Scientist: The target is a KH domain-containing protein from Candidatus Saccharibacteria.

Target sequence: MERENRGPQLILSRGNEAFVEYLFRQEVPELETGAVEIKAIAREAGRRTKLAVASAVPGVDPVGTFVGGHGTRVQAVMNEIGDQEKIDIVTYDESVEQFIKNALSPAEILKVEISAKEKRAKVFVSEDQQSIAIGRGGQNVRLASRLTGYELDIEQGTPATQKADKPKKNIEDSLFSAIEESGEE

Starting binder: SNYWDPVMTKEGATATLPPPSNLSLEELKEDLREFLEEEIEFYKDRLPLTYKYYLDIFNKLEKGEVEIRVQ

Colleague: All structures and effects of sequence changes here are computed, not measured.

Scientist: In the first trial, binder Pro48, which begins helix 2 and grazes target Glu80, is replaced. Does Pro48→Asn impair predicted binding?

Colleague: Yes, severely, and no reliable pose emerges. With so little contact to lose, proline's rigidity may be what matters.

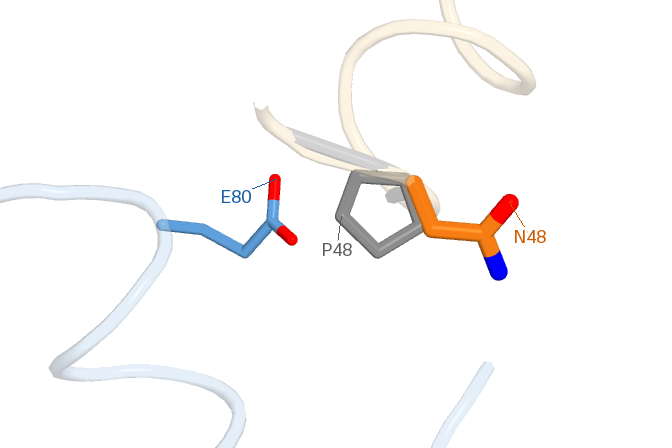
Pro48→Asn near target Glu80, laid onto the earlier design's pose, with the old side chain gray, the new one orange and target residues blue. Each close-up shows one of several predicted models, with close polar atoms joined by dashes; the discussion ignores those that don't recur across predictions.

Scientist: Binder Lys52, in helix 2, brushes target Tyr22 and Gln26. How does Lys52→His compare with the baseline, our best design so far?

Colleague: It probably matches it. His52 makes a backbone hydrogen bond with Tyr22, to no evident advantage.

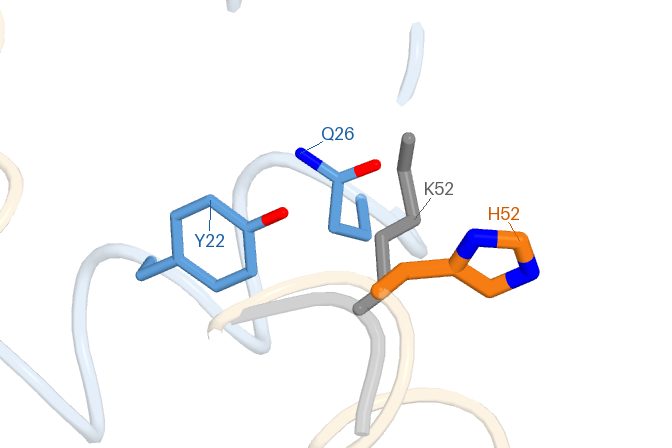
Lys52→His beside target Tyr22 and Gln26.

Scientist: Binder Asp56, in the same helix, hydrogen-bonds to target Tyr22. Is Asp56→Val expected to outperform the baseline?

Colleague: No, it underperforms, and its placement is uncertain. Valine's side chain cannot accept a hydrogen bond, which likely explains the loss.

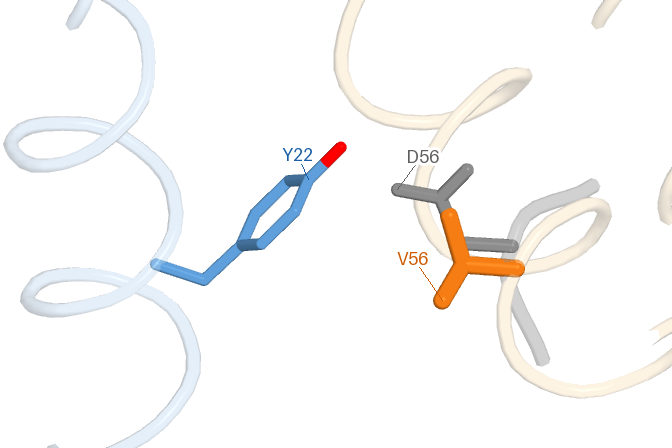
Asp56→Val beside target Tyr22.

Scientist: Binder Val7, in strand 1, lightly touches target Asn16 and Ala18. If we make Val7→Gln, do we lose affinity?

Colleague: No, predicted affinity holds. Glutamine skims the same residues, so valine's hydrophobicity seems to add little.

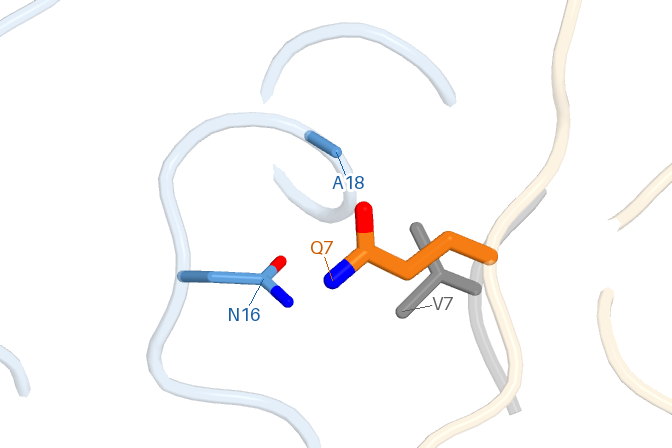
Val7→Gln near target Asn16 and Ala18.

Scientist: Binder Leu47, in the loop before helix 2, rests against target Glu80. Does Leu47→Asn weaken modelled binding?

Colleague: Yes, and the binder has no dependable pose. Shorter in reach and polar, asparagine probably packs poorly against the glutamate's carbon stem.

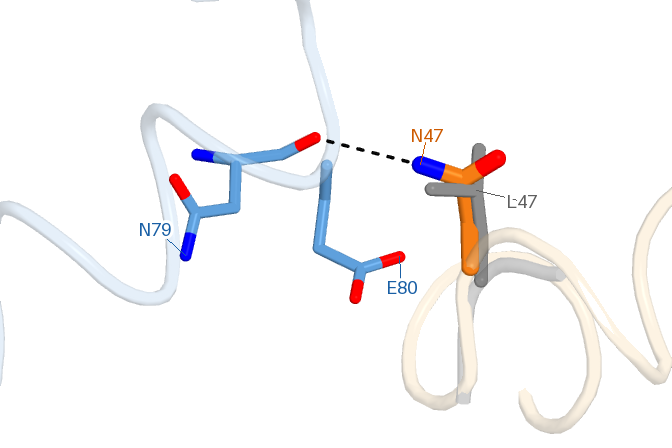
Leu47→Asn near target Asn79 and Glu80.

Scientist: Binder Met8, in strand 1, packs against target Tyr22. How does Met8→Leu measure up?

Colleague: It probably outperforms the baseline, and is carried forward. Leucine keeps that contact, and being less flexible, may lose less freedom in settling against the ring.

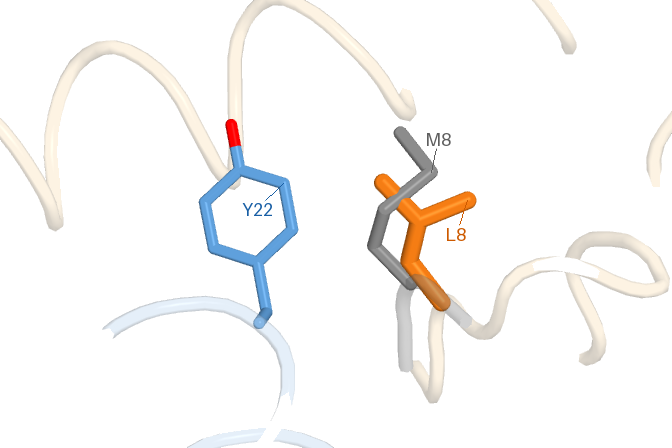
Met8→Leu beside target Tyr22.

Scientist: Back to binder Lys52 and its faint contact with target Tyr22 and Gln26. Is Lys52→Arg predicted to beat the new baseline?

Colleague: No, they are on par, so lysine stays. Arg52 and binder Tyr53 each gain a backbone hydrogen bond with Tyr22. Since histidine also ties, this side chain appears to matter little.

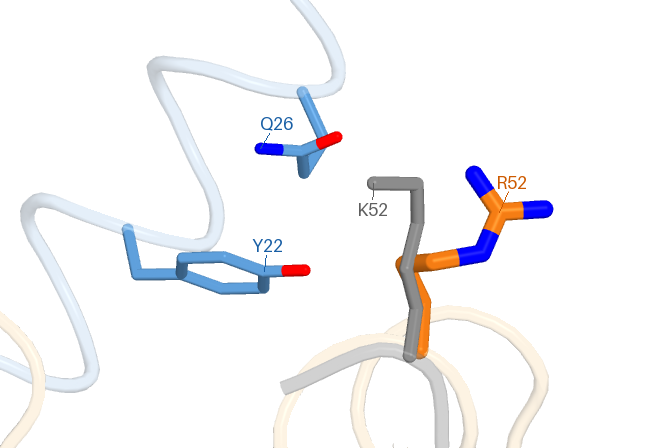
Lys52→Arg beside target Tyr22 and Gln26.

Scientist: Binder Leu49, in helix 2, nestles against target Leu23, Glu27 and Glu80, with a backbone hydrogen bond to Glu80. Does Leu49→Ile cost affinity?

Colleague: Yes, predicted affinity falls, and the pose is unresolved. Isoleucine is equally large but branches nearer the backbone, which may spoil the fit or strain the helix.

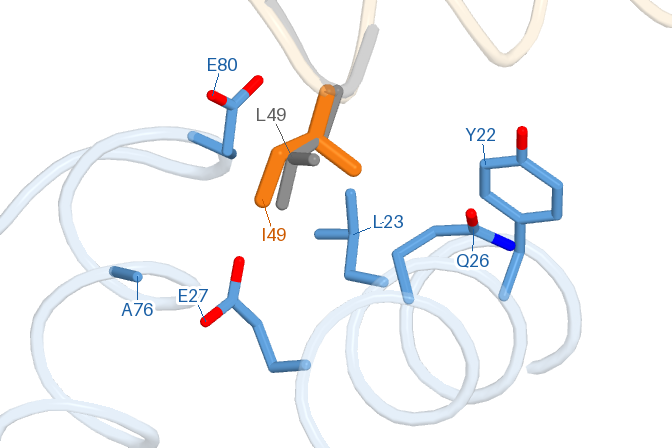
Leu49→Ile among target Tyr22, Leu23, Gln26, Glu27, Ala76 and Glu80.

Scientist: Binder Val7 still just grazes target Asn16 and Ala18. Does Val7→Gly impair binding?

Colleague: No, it improves predicted binding and joins the baseline. The pose shifts, leaving Gly7 faintly touching target Ser13. Binder Asp5 gains hydrogen bonds to Ser13, including its backbone, and binder Lys52 gains a backbone bond with target Tyr22. In exchange, binder Tyr3 stops packing on Ser13, Tyr54 loses its bond to Ser13, and Tyr43 stops packing on target Arg14. Glycine's smallness or flexibility may permit a rearrangement that valine and glutamine don't.

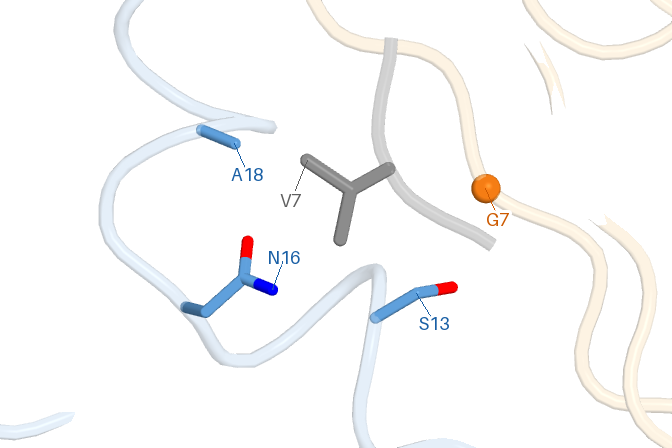
Val7→Gly near target Ser13, Asn16 and Ala18.

Scientist: Binder Glu37, in helix 1, has no persistent target contact. How does Glu37→Lys compare?

Colleague: It probably matches the baseline and isn't kept. Lysine also stays clear of the target, which may be why the charge reversal is tolerated. Elsewhere, binder Phe42 comes to rest on target Arg6.

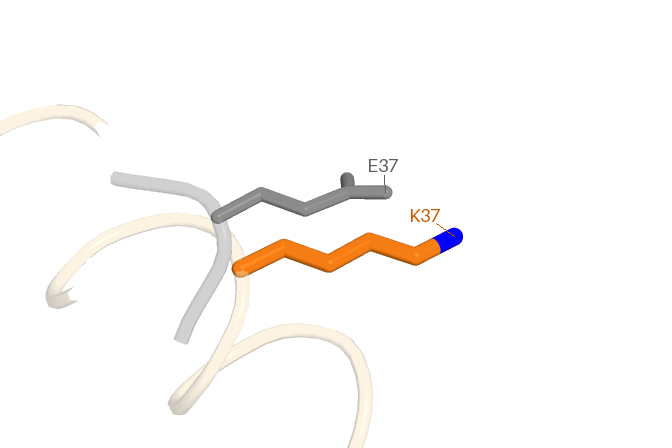
Glu37→Lys, with no target residue close enough to draw.

Scientist: Binder Tyr53, in helix 2, lies against target Phe19 and Tyr22 and shares a backbone hydrogen bond with Tyr22. Does Tyr53→Phe come out ahead?

Colleague: No, it is predicted to be far worse, with no trustworthy pose. Only the hydroxyl is removed, so that group seems important, though the contacts don't establish why.

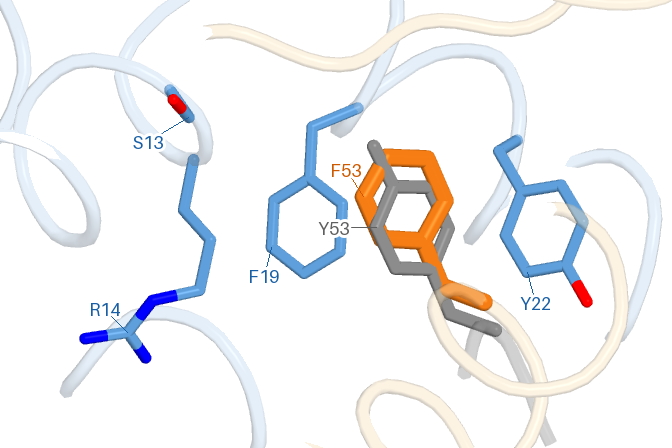
Tyr53→Phe among target Ser13, Arg14, Phe19 and Tyr22.

Scientist: Binder Pro19 sits in a loop without lasting target contact. If we make Pro19→Gln, do we lose affinity?

Colleague: No, computed affinity rises, and the baseline takes this mutation. Gln19 makes no regular contact either, so the interface doesn't explain the gain.

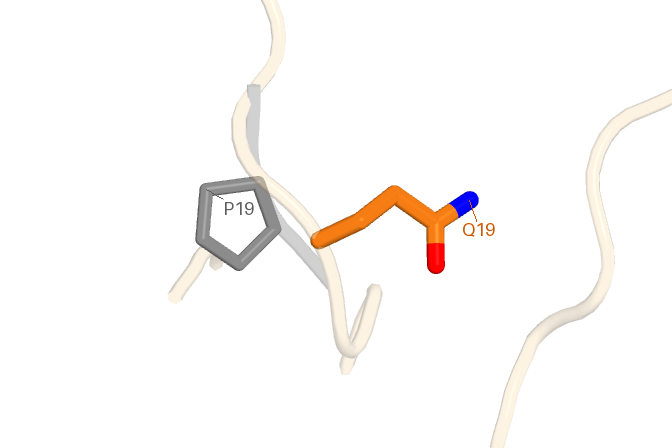
Pro19→Gln, with no target residue near enough to show.

Scientist: Binder Asp5, in strand 1, packs against target Leu12 and hydrogen-bonds to target Ser13, backbone included. Does Asp5→Ser hurt modelled binding?

Colleague: Yes. Serine merely leans on Ser13, without those bonds. Binder Tyr43 and Tyr53 pick up packing against target Arg6 and Arg14, respectively, but that apparently can't replace the carboxylate's grip.

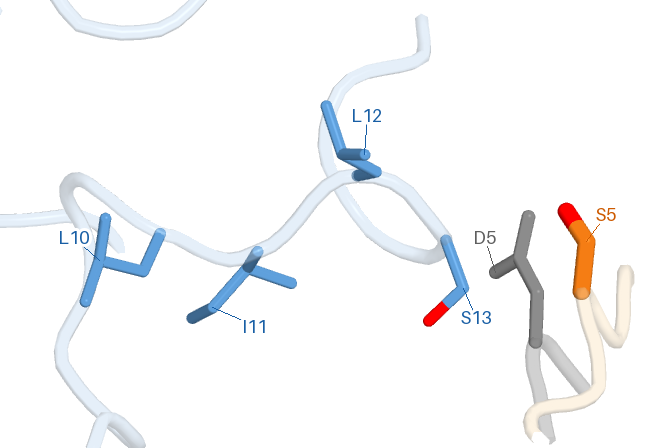
Asp5→Ser near target Leu10, Ile11, Leu12 and Ser13.

Scientist: Returning to binder Pro48, which only brushes target Glu80, how does Pro48→Gln fare?

Colleague: It probably underperforms the baseline, despite a new backbone hydrogen bond with Glu80. Both amide replacements lose ground, suggesting that proline helps shape the start of helix 2.

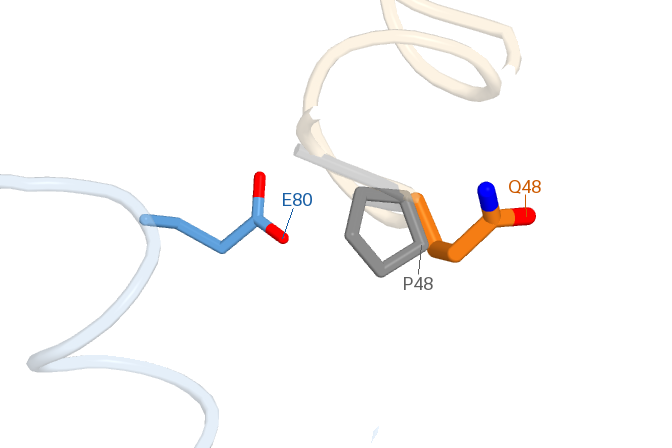
Pro48→Gln beside target Glu80.

Scientist: Next door, binder Leu47 packs against target Glu80. Is Leu47→Met expected to outperform the baseline?

Colleague: No, it is level, and leucine remains. Methionine preserves the packing, while binder Tyr3 gains a hydrogen bond to the backbone of target Asn5. Given asparagine's result, a sizeable nonpolar side chain seems to suit this spot.

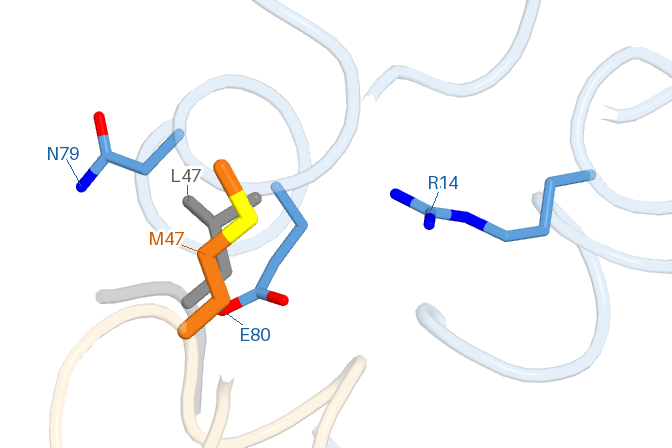
Leu47→Met near target Arg14, Asn79 and Glu80.

Scientist: Binder Tyr43, in helix 1, hydrogen-bonds to target Arg14. Does Tyr43→Pro lower affinity?

Colleague: Yes, predicted affinity drops sharply, and no credible pose remains. Proline removes the bonding side chain and may also distort the helix; this trial can't separate the two.

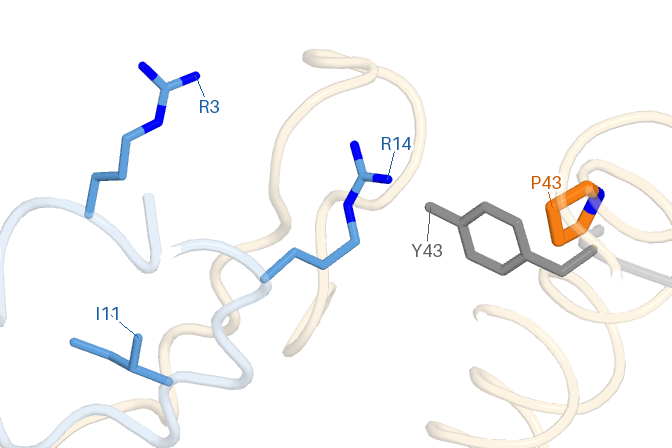
Tyr43→Pro near target Arg3, Ile11 and Arg14.

Scientist: Which design is best overall?

Colleague: The one with Val7→Gly + Met8→Leu + Pro19→Gln. It is predicted to bind far better than the starting binder, with a confidently modelled interface.

Final sequence: SNYWDPGLTKEGATATLPQPSNLSLEELKEDLREFLEEEIEFYKDRLPLTYKYYLDIFNKLEKGEVEIRVQ

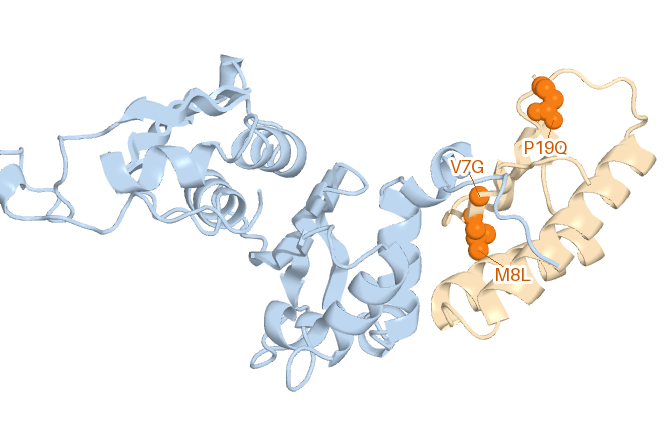
The whole final complex, with the target pale blue, the binder pale orange and side chains that differ from the start as orange spheres.

Scientist: So what does this target want from a binder?

Colleague: The predictions favor hydrophobic packing edged by hydrogen bonds. Binder Leu49 fits against target Leu23, Glu27 and Glu80, while leucine or methionine at binder position 47 also covers Glu80, with Pro48 between them. Around target Tyr22, they favor binder Leu8, Asp56 and Tyr53 with its hydroxyl intact.

They also favor binder Asp5 bonding to target Ser13, glycine at binder position 7, and binder Tyr43 bonding to target Arg14. Binder Gln19 helps for unclear reasons. The model further shows binder Thr50 bonding to target Glu80, and binder Glu38 and Glu39 forming salt bridges with target Arg6 and Arg3, though no trial tests these.

Binder positions 37 and 52 tolerate the substitutions tried. The predictions argue against asparagine at 47, amides at 48, proline at 43, and shortening or removing the hydrogen-bonding side chains at 5 and 56. Even swaps as mild as Leu49→Ile and Tyr53→Phe are expected to cost binding.